A methionine in a loop of the biotin carboxyl carrier protein of Saccharopolyspora acetyl-CoA carboxylase lay at the center of the site where a 123-residue nanobody was modeled. All structures here were computed rather than measured, so every effect on binding should be read as a prediction.

Target sequence: MSTVEAHVPGVFYRRPSPDAAPFIEAGSVVEAGQTIALIEIMKTFNEVKADKSCRVSKILLDDGDEVDVGQTMFEVDEP

Starting nanobody, numbered sequentially rather than by an antibody scheme: QVQLQESGGGLVQAGGSLRLSCAASERSSNRSTMGWFRQAPGREREFLAQISWKRGSTYYAESVKDRTTISRDNAKNTVYLEMNNLNADDTGIYFCAALVRPPDDKGETELYWGQGTQVTVSS

Predicted complex (target, then binder):
Amino acid sequence: MSTVEAHVPGVFYRRPSPDAAPFIEAGSVVEAGQTIALIEIMKTFNEVKADKSCRVSKILLDDGDEVDVGQTMFEVDEP
Amino acid sequence: QVQLQESGGGLVQAGGSLRLSCAASERSSNRSTMGWFRQAPGREREFLAQISWKRGSTYYAESVKDRTTISRDNAKNTVYLEMNNLNADDTGIYFCAALVRPPDDKGETELYWGQGTQVTVSS
Repeated sequence: MSTVEAHVPGVFYRRPSPDAAPFIEAGSVVEAGQTIALIEIMKTFNEVKADKSCRVSKILLDDGDEVDVGQTMFEVDEP
Repeated sequence: QVQLQESGGGLVQAGGSLRLSCAASERSSNRSTMGWFRQAPGREREFLAQISWKRGSTYYAESVKDRTTISRDNAKNTVYLEMNNLNADDTGIYFCAALVRPPDDKGETELYWGQGTQVTVSS
């Protein structure tokens, strides 16, 4: 089990917009470079990308949650 | 709705420091972060720093992080910006900003601005 930690602080979102489906769900298999969340800093949206292929086993935050640098956002395992 | 009032601007000499204050008049309290921007003549507003209101976590623009400090005083509902080693390129209008989440957590965040305070760096 590995984790994906925030590289910037801000407001976390699971989806690209309020009306859209989430980028991923628990159980999703993702590829390197795939966007899996956004972090908002003063209305600038920063993409959170998977750094390698993995399966997202747990999503620890919801839309609108604050996140700090180094805080775990996802648990991941082998695809 | 939040109203923001900056203070502490004025004329400073090159090599000097500024310390700005931003008092917030908060009516409803889903404020997430506060921060500072600046705007030099003929340029777009530039992000400088933000601070998380609940957690106090800070984040700085790379260009200024080595000489800039953002801080807060929650009891006074006030945010501060300190910047050292000023030069002529630091001249501009400095704006306080607040990012506010809607009370029901279902709408988009809103960014509120103060009126700005002028900082002029002379040689």

That methionine, target M42, was surrounded by the binder's framework residues F37 and F47 and CDR3 residues L99 and L111. CDR3 also reached target E40 and K43. In CDR2, Y59 rested against target V8, P9 and I41, while S52, R55 and S57 made polar contacts with a patch formed by target E66, D68 and Q71. Each round tested one binder substitution against the parent, the best design up to that point.

Round 1 made T109I in CDR3, where the threonine had hydrogen-bonded to target E40 and K43, with its backbone also bonding to K43. Predicted binding was far weaker, and the parent was kept. The variant had no reliable bound arrangement. Isoleucine is larger than threonine and lacks its hydroxyl, so either crowding or lost hydrogen bonding could have been responsible.

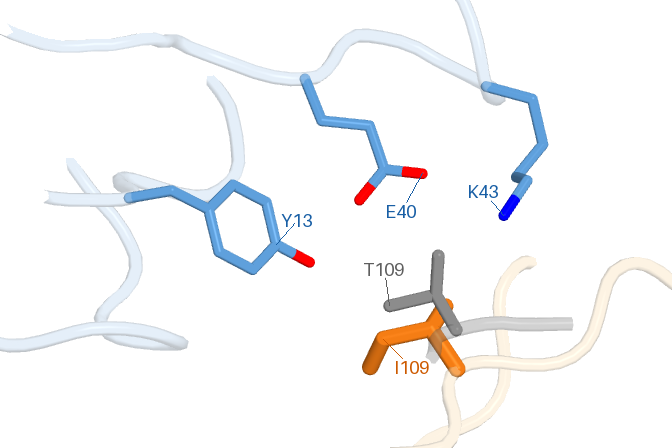
T109I overlaid on the parent's pose, with the old side chain gray, the new one orange and target Y13, E40 and K43 blue. In every panel, a dashed line is a polar contact in that particular model; some don't hold up in repeat predictions, and the text doesn't count them.

Round 2 introduced T33S in CDR1, at a threonine that only grazed target M42. The predicted effect was positive, and this variant became the parent. Serine grazed M42 in much the same way, while binder R101 stopped packing against target G64. These contacts did not explain the gain.

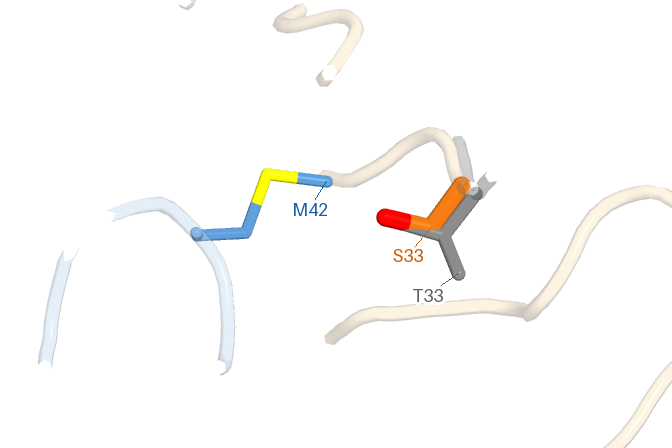
T33S beside target M42.

In round 3, G35L replaced a CDR1 glycine that was also in marginal contact with target M42. The variant was predicted to bind far worse and was discarded. It could not be placed on the target with confidence. Glycine has no side chain, and a leucine here probably intruded on space needed by M42 or by the binder residues around it.

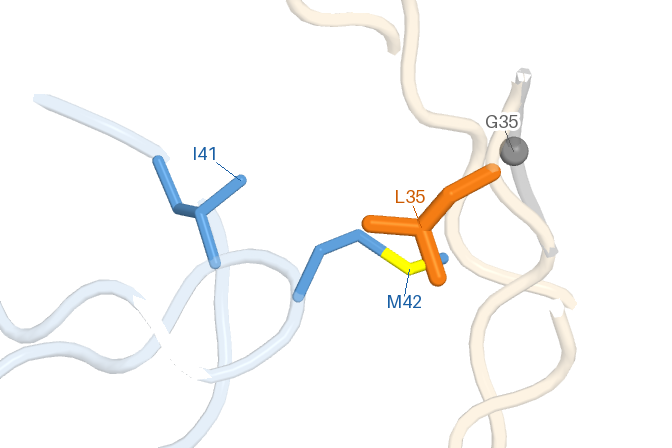
G35L overlaid on the parent's pose, with target I41 and M42.

Round 4 tested S57V in CDR2, where the serine had formed a hydrogen bond to target D68. Predicted binding was weaker, so S57 stayed. Valine merely brushed target P9 and D68. The likely cost was trading a hydroxyl, a good partner for a carboxylate, for a hydrocarbon that found little to pack against.

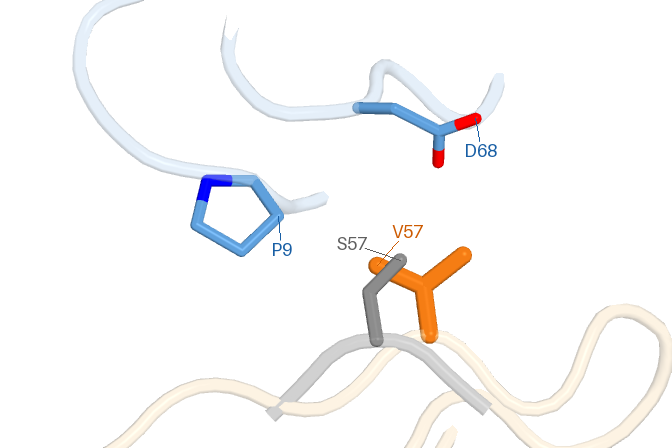
S57V with target P9 and D68.

Round 5 returned to the threonine that bonded to target E40 and K43, this time with T109V. The predicted effect was strongly negative, and the parent stood. No dependable pose emerged. Because valine is nearly the size and shape of threonine, this pointed to the missing hydroxyl, more than to bulk, as the problem it shared with isoleucine.

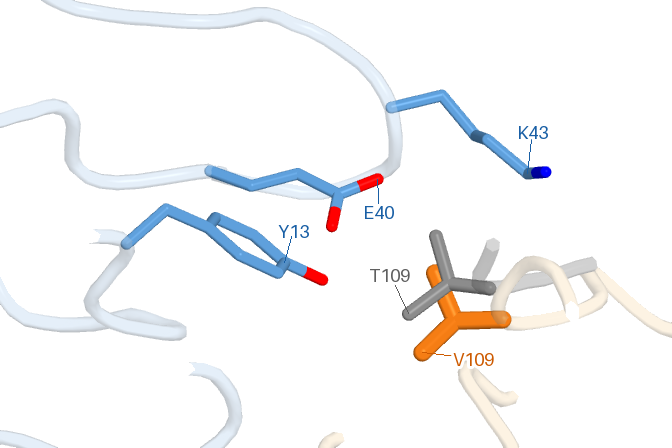
T109V with target Y13, E40 and K43.

Round 6 made Q50W in CDR2. The glutamine had lain against target I41 and M42 and hydrogen-bonded to the backbone of M42. Predicted binding was much weaker, and the substitution was dropped. The model gave no convincing complex. A rigid indole was plausibly too large for this spot, and it could not be expected to reproduce the bonding of a flexible amide.

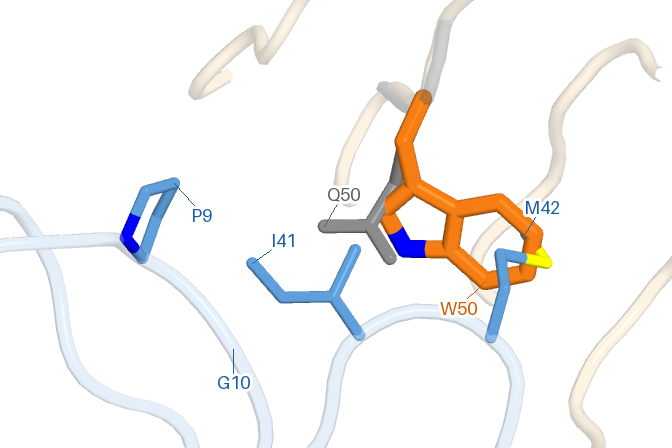
Q50W overlaid on the parent's pose, with target P9, G10, I41 and M42.

Round 7 tried T109S, again at the threonine that engaged target E40 and K43. This variant was predicted to bind better and became the parent, now carrying T33S and T109S. Serine kept the hydrogen bond to E40 and the backbone bond to K43, but its side chain bonded to target Y13 in place of K43. Binder E108 also gained a salt bridge to K43. Together, the substitutions at 109 suggested that the hydroxyl was needed, and that removing the methyl group let it settle more favorably.

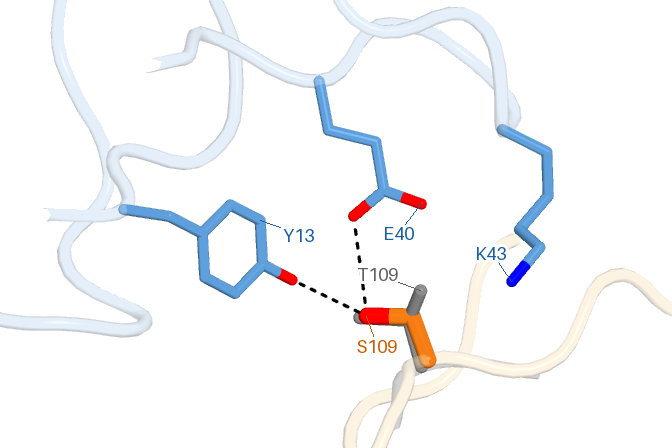
T109S with target Y13, E40 and K43.

In round 8, K106P altered a CDR3 lysine that had scarcely reached target P18. The predicted effect was negative, and K106 was retained. Proline packed against target D63 and made a backbone hydrogen bond to Y13, while binder R101 gained contact with V11 and S109 a bond to K43. However, binder E108 lost both P18 and its salt bridge, and S109 lost Y13. Proline restricts the backbone and probably reshaped the loop at a cost the new contacts could not repay.

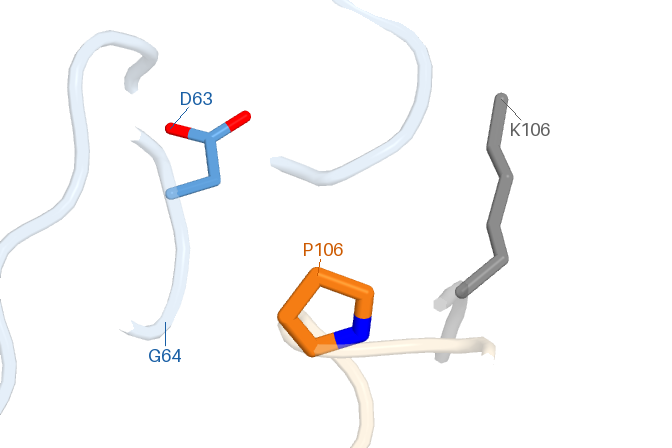
K106P near target D63 and G64, with the parent overlaid on the variant's pose.

Round 9 reversed a CDR3 charge with E108R. The glutamate had rested on target P18 and formed the salt bridge to K43. Predicted binding was essentially unchanged, and the parent was kept. Arginine preserved the P18 contact without the salt bridge, suggesting that this ion pair was not indispensable.

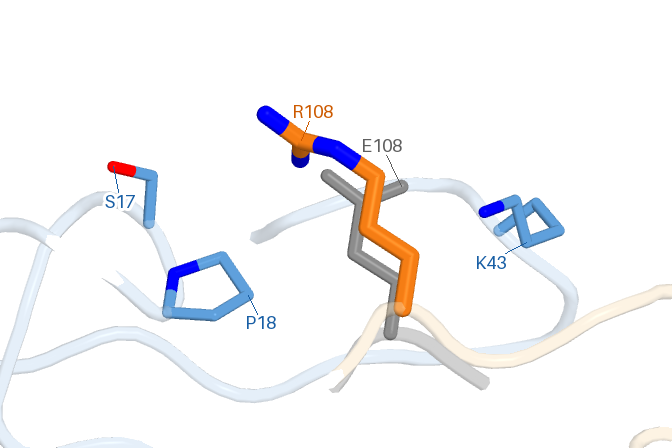
E108R with target S17, P18 and K43.

Round 10 made Q50A, shortening a glutamine that in the current parent packed against target M42. The variant was predicted to bind far worse and was set aside. Its placement on the target was uncertain. With both alanine and tryptophan disfavored, position 50 appeared to need the intermediate size of glutamine, its polar amide, or both.

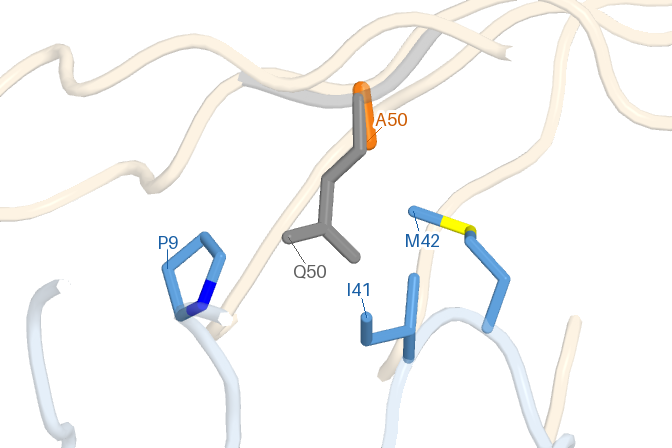
Q50A overlaid on the parent's pose, with target P9, I41 and M42.

Round 11 introduced L111D in CDR3, where leucine had packed against target M42 and K43. The predicted effect was large and negative, so L111 remained. No trustworthy bound structure resulted. Although an aspartate might seem a natural partner for K43, leucine probably served to cover the methionine and the lysine's hydrocarbon stem, a setting in which burying a charge is costly.

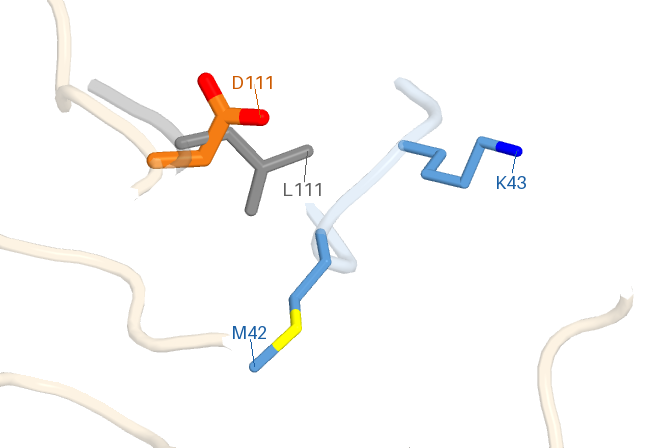
L111D with target M42 and K43.

Round 12 replaced the same leucine, alongside target M42 and K43, through L111F. Predicted binding was weaker, and the parent again stood. Phenylalanine still touched both residues, but binder F47 lost contact with target I41, L99 lost contact with K43, and the E108 salt bridge disappeared. The ring seemed to supply suitable chemistry in a shape that displaced its neighbors.

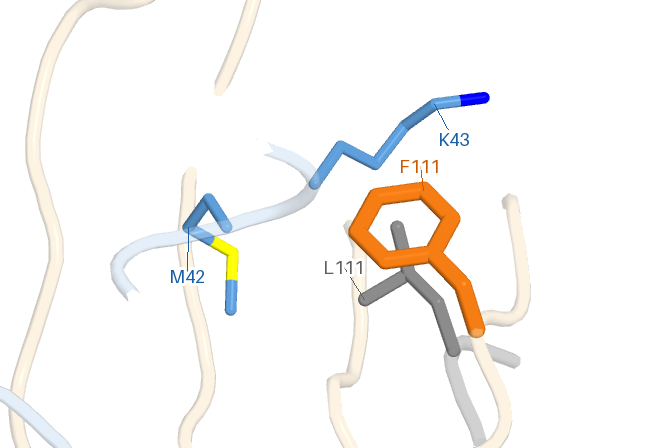
L111F with target M42 and K43.

Round 13 tested E108K at the glutamate that contacted target P18 and paired with K43. The variant was predicted to bind worse and was not carried forward. Lysine kept the P18 contact but made no salt bridge, and binder S109 lost its hydrogen bond to target Y13. Since arginine had been tolerated, charge reversal alone was an insufficient explanation. The more concentrated charge of lysine, or the disturbance at S109, may have made the difference.

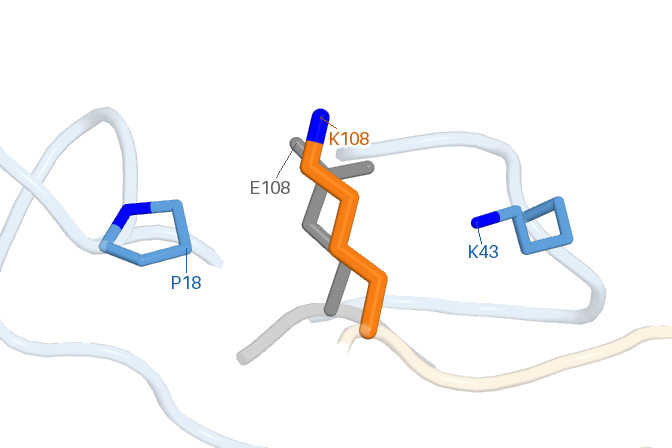
E108K with target P18 and K43.

In round 14, R101G removed a CDR3 side chain that only lightly touched target V11 and G64. The predicted effect was negative, and arginine stayed. Glycine made no persistent target contact, and the bond from binder S109 to target Y13 was again lost. Glycine's flexibility may have loosened CDR3, with consequences farther along the loop.

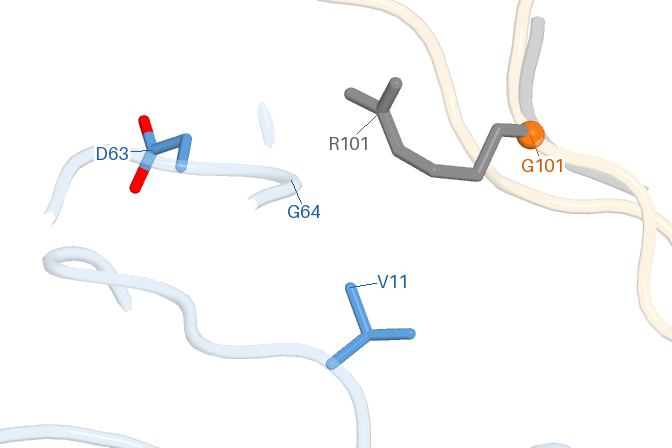
R101G with target V11, D63 and G64.

Round 15 made L99V at a CDR3 leucine that spanned target E40, M42 and K43. Predicted binding was weaker, leaving the parent in place. Valine reached only M42. Binder Q50 regained its contact with I41 and its bond to the M42 backbone, but L111 lost M42 and S109 lost Y13. The shorter side chain apparently could not fill the same space, even though it was also hydrophobic.

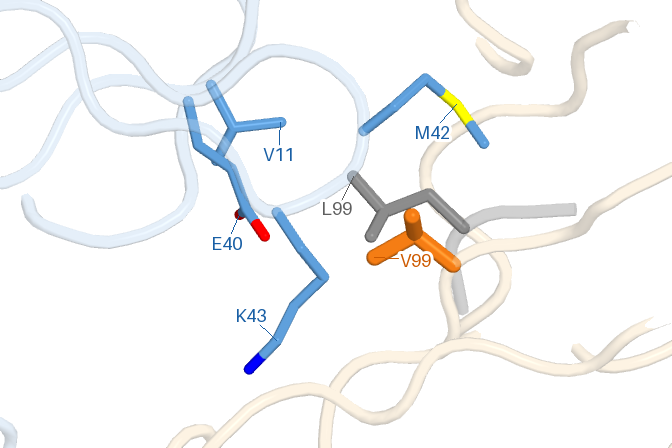
L99V with target V11, E40, M42 and K43.

Round 16 tried K54H in CDR2, where the lysine had made glancing contact with target E66. The predicted effect was neutral, and the substitution was not adopted. Histidine packed against E66 and formed a backbone hydrogen bond to it. Those additions may simply have offset the loss of a positive charge near an acidic patch.

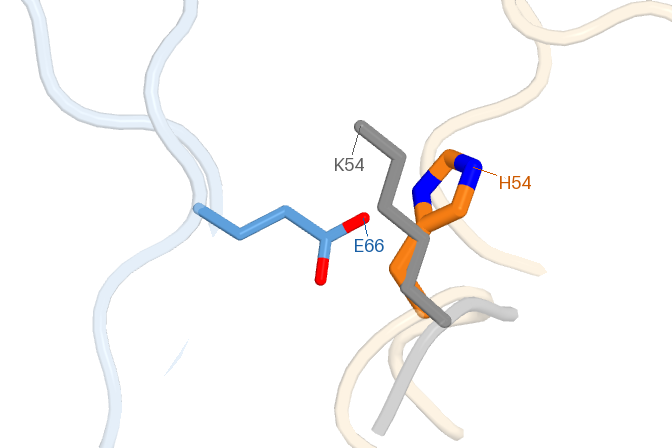
K54H beside target E66.

Round 17 introduced W53V at a CDR2 tryptophan with no lasting target contact. The variant was predicted to bind better and became the parent. Valine made no lasting contact either, but binder R55 gained a hydrogen bond to the backbone of target E66, and R101 packed against V11. The benefit was presumably indirect, perhaps because a smaller side chain allowed the neighboring loops to seat more closely.

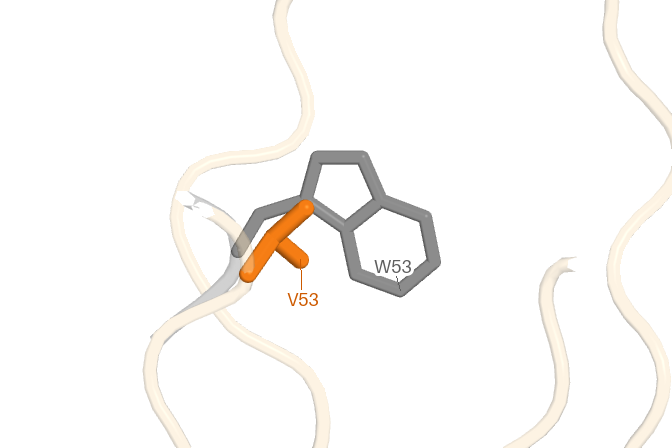
W53V, with no target residue near enough to be drawn.

The best design overall carried T33S, T109S and W53V. Its predicted binding was far stronger than that of the starting nanobody, although confidence in the modeled interface was only moderate.

Final sequence: QVQLQESGGGLVQAGGSLRLSCAASERSSNRSSMGWFRQAPGREREFLAQISVKRGSTYYAESVKDRTTISRDNAKNTVYLEMNNLNADDTGIYFCAALVRPPDDKGESELYWGQGTQVTVSS

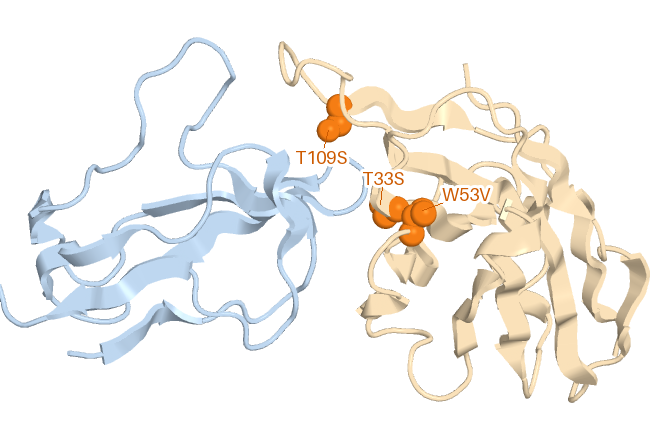
The final complex, with the target pale blue, the binder pale orange and the side chains changed by T33S, W53V and T109S as orange spheres.

The predictions favored, first, a closely fitted, mostly hydrophobic enclosure for target M42, built from binder F37, F47, Q50, L99 and L111, with the aromatic Y59 covering nearby target V8, P9 and I41. Leucine was preferred at 99 and 111, glutamine at 50 and glycine at 35. Around that core they favored small hydroxyl-bearing side chains: S109 for target Y13 and E40, and S57 for D68. Binder S52 and R55 engaged the same acidic patch as S57, though neither was varied. R101 was preferred to glycine, and position 108 accepted glutamate or arginine more readily than lysine. Smaller residues helped at 33 and 53, where direct contact was slight or absent. The changes to avoid, by these predictions, were adding bulk or charge around M42, shortening the side chains that packed against it, replacing hydrogen-bonding hydroxyls with hydrocarbon, and placing glycine at 101 or proline at 106 in CDR3.